Q: The target is a HEAT repeat domain-containing protein from Myxococcota: MAEHLRYEPIDPLSWDEVEERVATGGPDLHKVPIAVSLYADDPARALELLLTLATHEDGTVRGNALLGFGHLARRFRALPRERVDPLLQAGLSDPHPHVRRQAHYGLADVDHFAPH

The starting nanobody is: QVQLVESGGGLVQAGDSLRLSCAASGRTFSFPGMGWFRQALGKEREFVAVIRWEDGSTYYTDSVKGRFTISRDNAKNTVYLQMNSLKPEDTAVYYCARLAYADADGIFSEAFLDYWGQGTQVTVSS

In silico complex, binder last:
Amino acid sequence: MAEHLRYEPIDPLSWDEVEERVATGGPDLHKVPIAVSLYADDPARALELLLTLATHEDGTVRGNALLGFGHLARRFRALPRERVDPLLQAGLSDPHPHVRRQAHYGLADVDHFAPH
Amino acid sequence: QVQLVESGGGLVQAGDSLRLSCAASGRTFSFPGMGWFRQALGKEREFVAVIRWEDGSTYYTDSVKGRFTISRDNAKNTVYLQMNSLKPEDTAVYYCARLAYADADGIFSEAFLDYWGQGTQVTVSS
């Protein structure tokens, strides 16, 4: 299965840029959870955004939000598991294969860096 | 902590070959891929090559295609970069890093800053 494998850096976004992209829902919305989880300086604000996006209709957006929980766990070593775990568990059986993959990697990081 | 350790750099002549290694020290984590980056003095770090862990598929920056080969050894959790036909412009510190998918089409991005290794210097003299 040859795929469109390529590398693309995900640049930091300001909170204003994040809010604009979420409001407009453009073709790059799936990058927002990655940029926020990797670079944002406010973990509570980042968490609320990821929680919102984790149920988004676009599987690439919600899958990347699930991976983003793993990024937050690694960066901040703490995460409210009671809010996050149900979303990760649902993602493991999501109909979208990208969501299942991202849930797998996100859960692995959350378990490792922010254990119960 | 997980730490990535690069090795295999050195001082060589233009046209020579080197093989870099990157091994995870300590514990291993689930990850979709690993990549090589390089940083020349006074420049920003740039992407060199990536390998998908699942199936071994690869992607290279244009300037190294045909000269560099990324490969892996699953049993050792190690990634290699075979660098042939080296040029002075390949001179840089080479870093490996853990990568994650950004979308369903297999686009990778930098996943985690603290999974970068310490780097290994490659110097190619003319």

A: All structures here are predicted, and every binding outcome is computed from them rather than measured.

Q: The first round swaps R27S, E110F and Y115D into the binder, numbering sequentially along each chain. What happens?

A: R27 rests on target H112, E110 on target Y7, and Y115 on target R74 and F113. The trio is predicted to be tolerated, with no clear gain, so the starting design stays. F110 keeps target Y7 and adds backbone hydrogen bonds to E8 and I10, perhaps offsetting the contacts lost at S27 and D115.

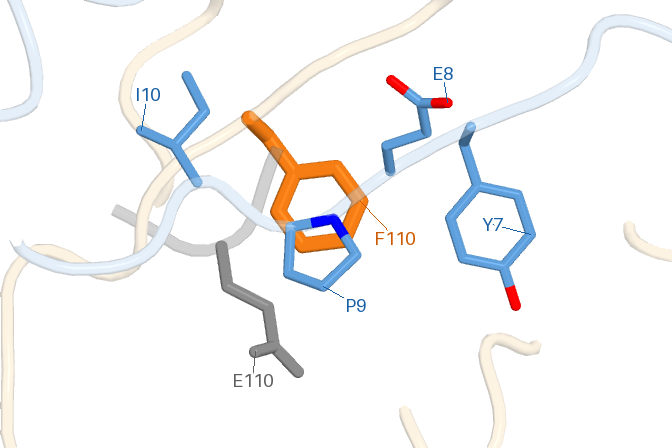
E110F by target Y7, E8, P9 and I10, old binder overlaid on the new pose, with the old side chain gray, the new orange and target residues blue. Dashes in these pictures mark polar contacts in a single prediction; only those that persist from model to model count as bonds in the text.

Q: What about D103R, A104R and F112Y?

A: D103 grazes target H30 and H98, A104 meets that same H98, and F112 lies against target H71 and R74. Predicted affinity falls sharply. No reliable pose emerges, and the blame cannot be assigned to one swap.

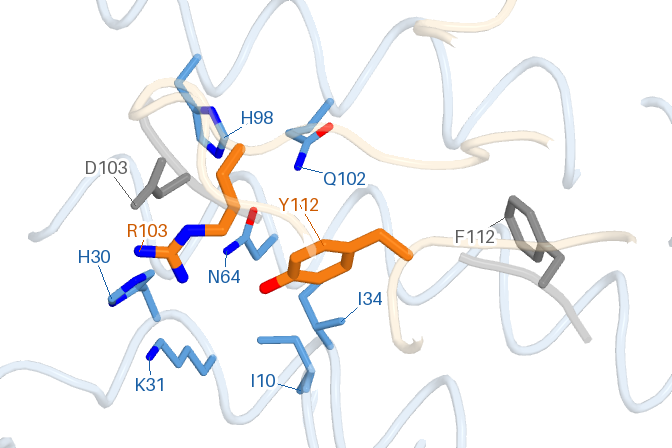
F112Y and D103R overlaid on the earlier pose, near target I10, H30, K31 and H98.

Q: And A104E alone?

A: This replaces the alanine against target H98 and is predicted to be very damaging. The binder cannot be placed with confidence, so contacts offer no explanation.

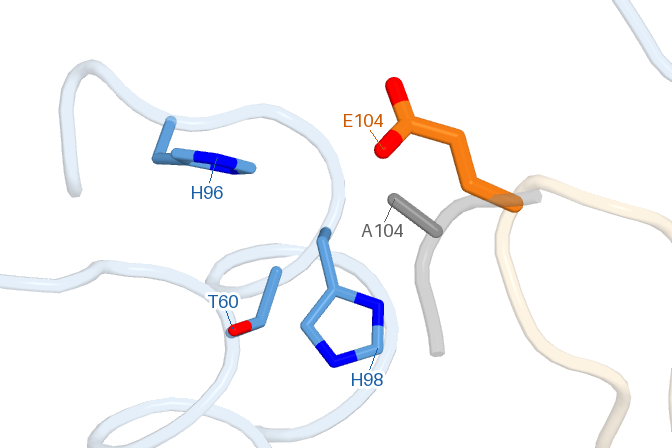
A104E with target T60, H96 and H98.

Q: How does A102V fare?

A: The backbone of A102 hydrogen-bonds to target N64. Predicted affinity decreases steeply, leaving the pose uncertain. A branched side chain may not fit where the backbone comes so close.

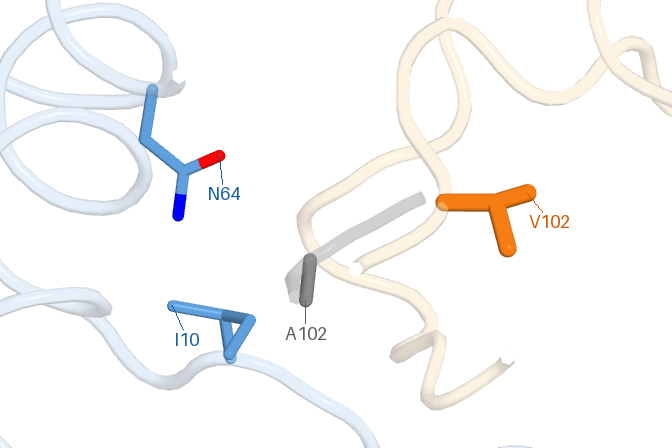
A102V overlaid on the earlier pose, with target I10 and N64.

Q: What does E54L do?

A: E54, in CDR2, forms a salt bridge with target R101. The swap is predicted to diminish binding greatly. There is no dependable pose, plausibly because leucine cannot supply the charge pairing.

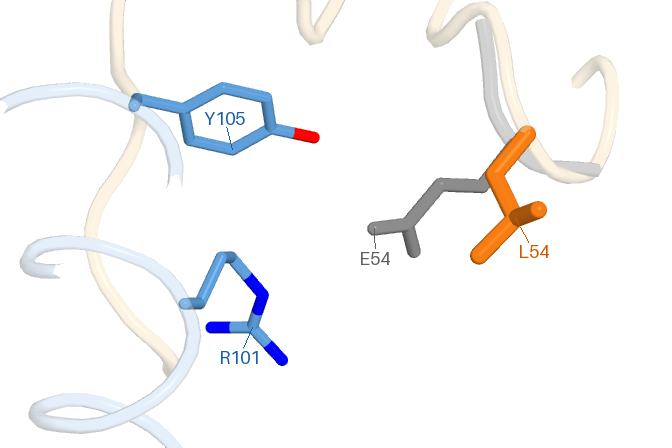
E54L overlaid on the earlier pose, with target R101 and Y105.

Q: Next, D103G, I107R and Y115F?

A: D103 brushes target H30 and H98, I107 lies along target R6 and E8, and Y115 meets target R74 and F113. Predicted affinity falls. The pose shifts, F115 has no steady partner, and binder F37 and F47 leave target Y7. R107 pairs with target E8 but sits near the positive R6 and K31, which may repel it.

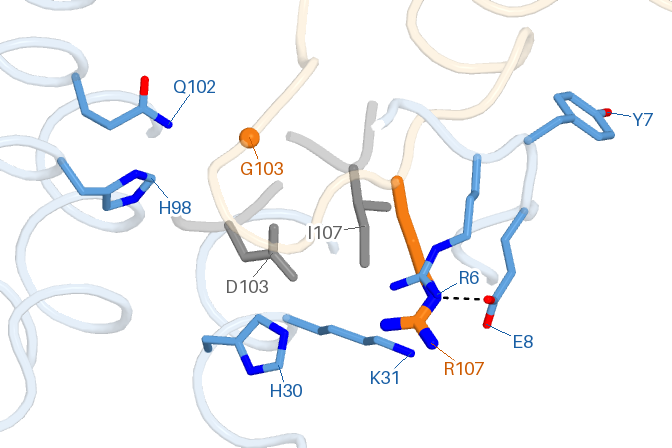
I107R and D103G with target R6, E8, K31, H98 and Q102.

Q: What about A104V, I107E and F112M?

A: The old residues touch target H98, R6 and E8, and H71 and R74, respectively. Predicted affinity rises, making this the best design so far. V104 keeps target H98, E107 only grazes target H4, and M112 has no steady contact, while binder V2 gains a hold on target H112. These contacts do not clearly explain the gain, and all three swaps carry forward together.

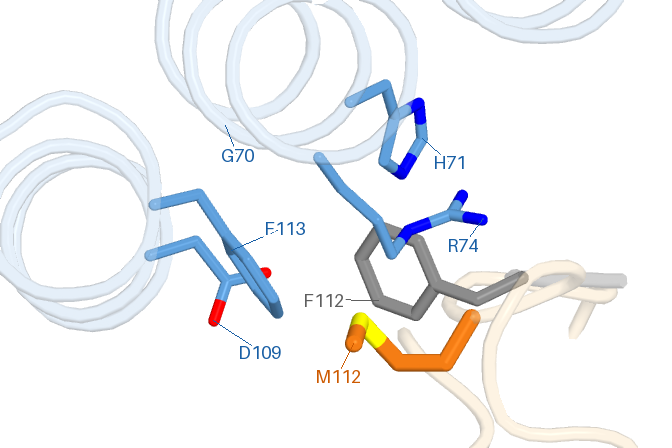
F112M with target H71, R74, D109 and F113.

Q: From there, what does V104E do?

A: V104 sits against target H98. The swap is predicted to boost binding greatly and is kept. E104 hydrogen-bonds to target T60 and H96 and nestles against H96 and H98, suggesting that a carboxylate suits this polar patch. Binder R52 and D103 gain salt bridges to target E3 and R6, respectively, though the V2 contact goes. The same glutamate fared badly in the starting design, so its benefit apparently depends on E107, M112 or both.

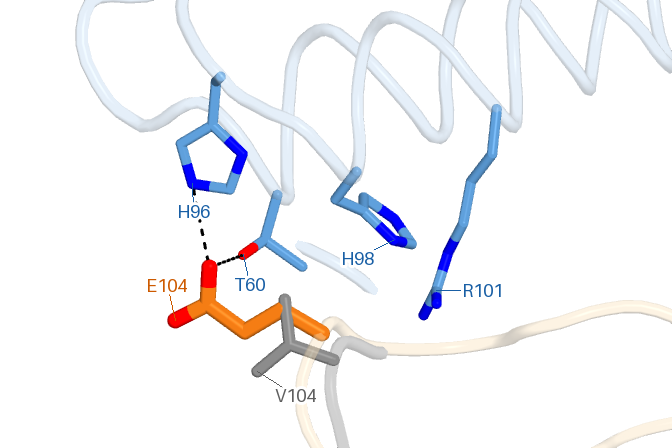
V104E with target T60, H96, H98 and R101.

Q: How about G106P, E107Y and L113P?

A: In the best design so far, G106 pairs backbones with target R6, E107 now forms salt bridges with target R6 and K31, and L113 rests on target L38 and Y39. Predicted affinity decreases sharply. The binder shifts, and all three positions lose those partners. Proline lacks a backbone NH and tyrosine lacks the charge, so either could contribute.

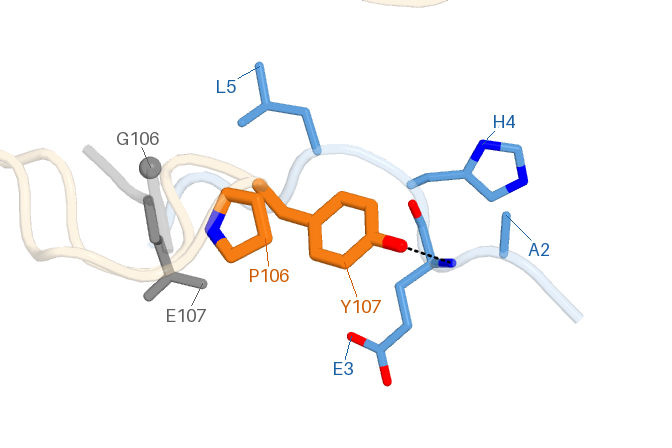
E107Y and G106P near target E3, H4 and L5, old binder overlaid on the new pose.

Q: And Y59Q, E104D and F108Y?

A: Y59 covers target L5, R6 and Y7, and E104 reaches target T60, H96 and H98. F108 touches target L5 and pairs backbones with R6 and E8. The set is predicted to be severely damaging, with no trustworthy pose. Lost aromatic packing or aspartate's shorter reach might matter, but neither is isolated.

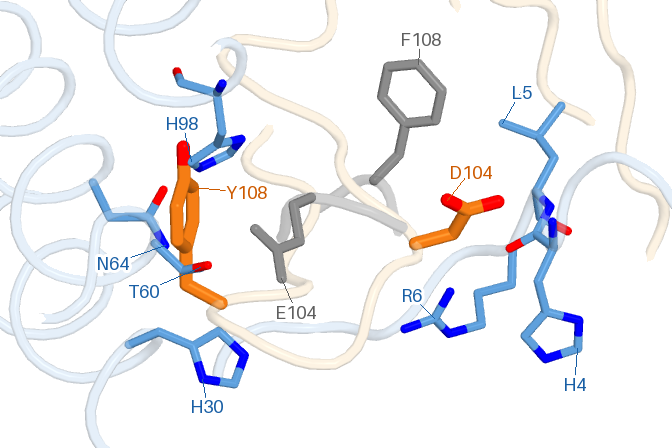
F108Y and E104D overlaid on the earlier pose, near target L5, R6, T60 and H98.

Q: What happens with R52Y?

A: R52 makes a salt bridge with target E3. Predicted affinity falls a long way, and the binder's placement becomes uncertain. The positive charge is probably needed opposite that glutamate.

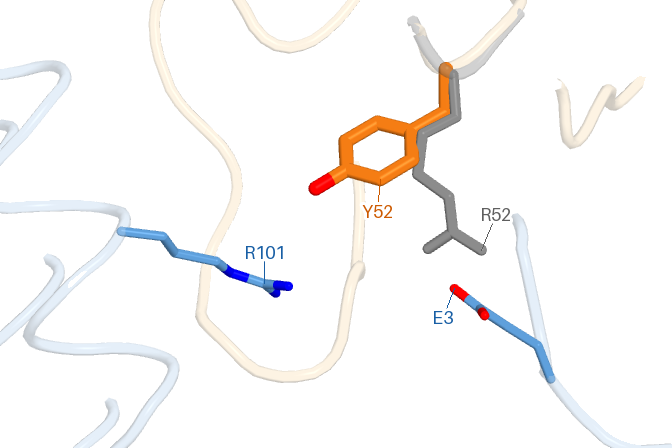
R52Y overlaid on the earlier pose, with target E3 and R101.

Q: And with Y101R?

A: Binder Y101 lies against target R101 and Y105, and its backbone bonds to target Q102. This swap is predicted to diminish binding severely. No reliable pose remains, perhaps because it trades a packing ring for a positive charge beside the target's arginine.

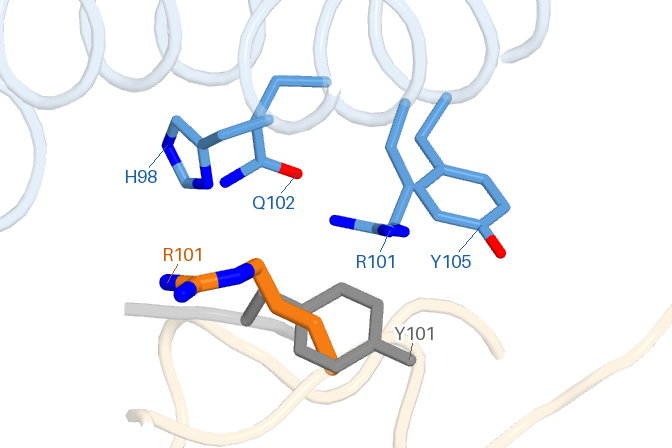
Y101R with target H98, R101, Q102 and Y105.

Q: What does the round with P32A show?

A: P32, in CDR1, touches target Y105. Predicted affinity decreases greatly. Alanine keeps that contact, but the pose moves and binder R52 and D103 lose their salt bridges. Proline's rigidity may help position the surrounding loops.

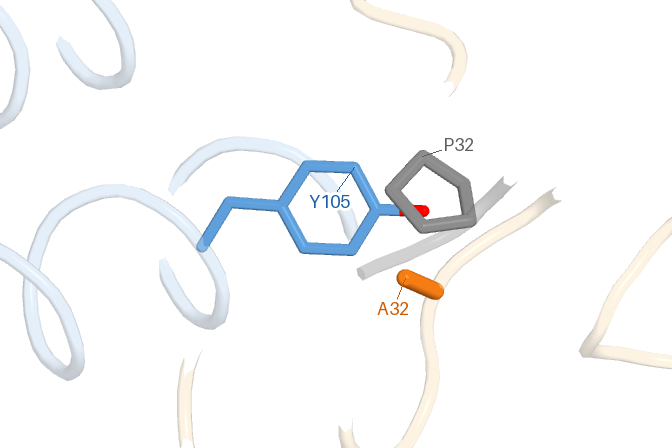
P32A with target Y105.

Q: How do G106V, L113E and Y115W fare?

A: G106 bonds to the backbone of target R6, L113 meets target L38 and Y39, and Y115 now touches target R74 and hydrogen-bonds to R77. The combination is predicted to be damaging. W115 lies against target R74 and F113, but V106 and E113 have no steady partners. Losing the backbone pairing and the hydrophobic contact could both contribute.

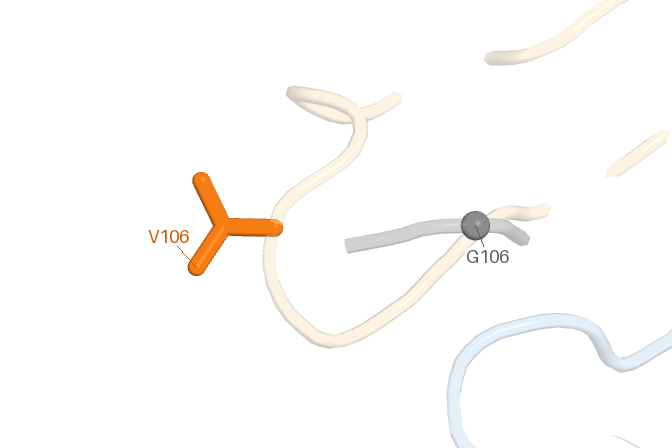
G106V, old binder overlaid on the new pose, with no target residue near enough to draw.

Q: What about Y115K?

A: Tyrosine here contacts target R74 and R77. Predicted affinity falls steeply, without a dependable pose. A lysine would probably be repelled by those arginines.

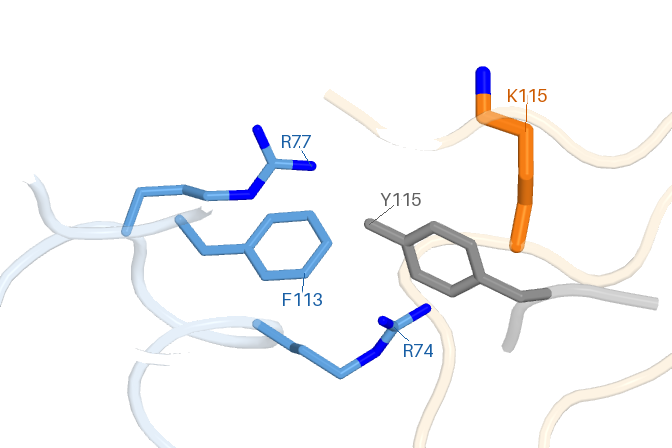
Y115K with target R74, R77 and F113.

Q: And G106R by itself?

A: Replacing the glycine that pairs with target R6 is predicted to be highly damaging. R106 finds no steady contact, and binder D103 loses its links to target R6, H98 and R101. Proline, valine and arginine all lose the backbone bond, suggesting that the loop needs glycine's small size or flexibility.

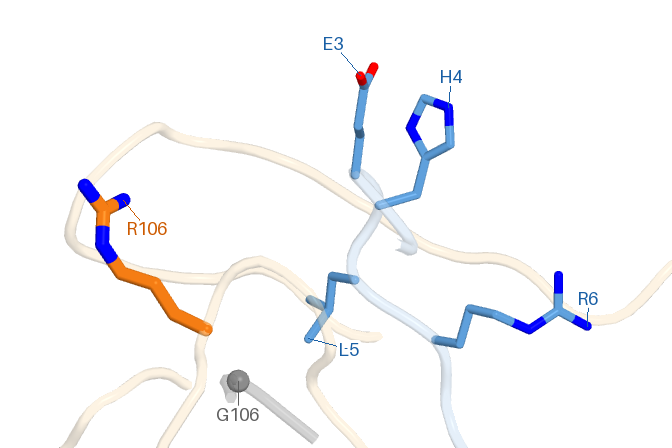
G106R with target E3, H4, L5 and R6.

Q: What comes of S57Y, A102I and D105E?

A: S57 skims target L5, while A102 and D105 make backbone hydrogen bonds to target N64 and R6, respectively. Predicted affinity decreases sharply, and the pose is unresolved. Crowding at binder position 102 would fit the A102V result, though the other swaps may contribute.

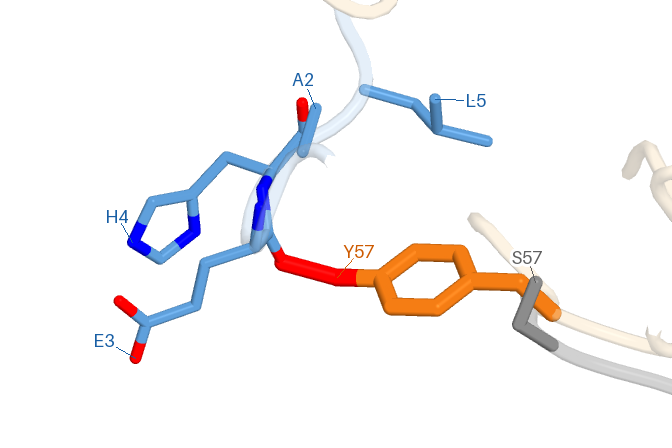
S57Y with target A2, E3, H4 and L5.

Q: And A100S?

A: A100 lightly touches target L67. The swap is predicted to diminish binding greatly. Serine grazes target L67 and H71, while binder E110 loses target P9 and I10, L113 loses target L38, and E107 nears the like-charged target E8. A polar group here may unsettle CDR3, though the local contacts explain little.

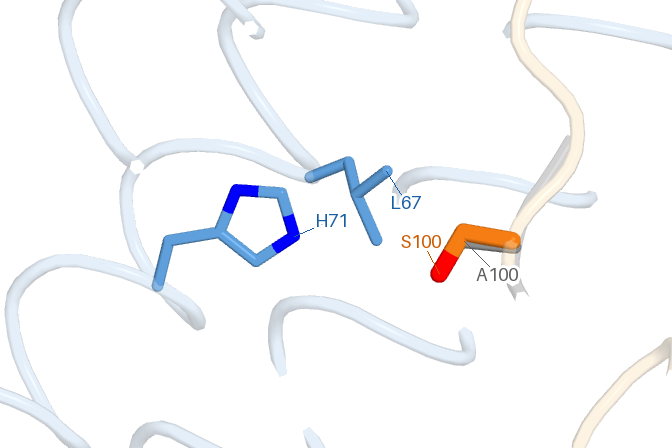
A100S with target L67 and H71.

Q: Which design is best overall?

A: The one from round eight, carrying A104E, I107E and F112M relative to the start. Its predicted affinity is far higher, and its interface is modelled with confidence.

Its sequence is: QVQLVESGGGLVQAGDSLRLSCAASGRTFSFPGMGWFRQALGKEREFVAVIRWEDGSTYYTDSVKGRFTISRDNAKNTVYLQMNSLKPEDTAVYYCARLAYADEDGEFSEAMLDYWGQGTQVTVSS

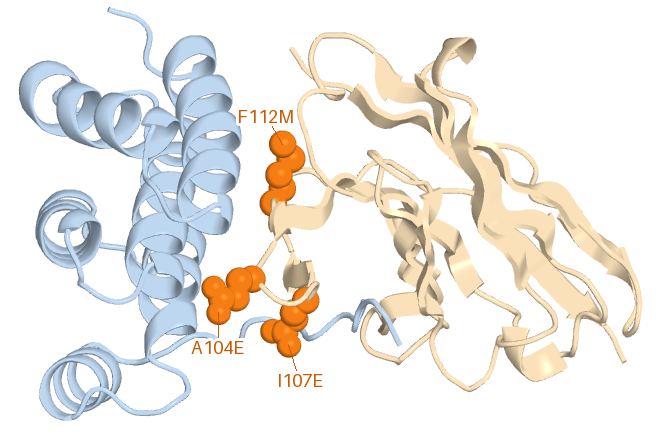
The final complex, target pale blue and binder pale orange, with side chains that differ from the start as orange spheres.

Q: What does this target want from a binder?

A: The predictions favor an acidic CDR3, with D103 and E107 facing target R6, E107 also reaching target K31, and E104 at target T60, H96 and H98. The gain from E104 appears only alongside E107 and M112. Elsewhere, binder R52 and R98 supply positive charges for target E3 and D109.

They also favor backbone pairing from G106 and F108 to the target's R6 to E8 stretch, with binder aromatics F37, F47 and Y59 around target Y7. Binder Y101 and Y115 lay rings against target arginines, and L113 provides a hydrophobic contact with target L38 and Y39.

The predictions argue for keeping binder P32 rigid, A100 and A102 as alanines and G106 as glycine, and against putting positive charges at binder positions 101, 107 and 115, where the target is already basic.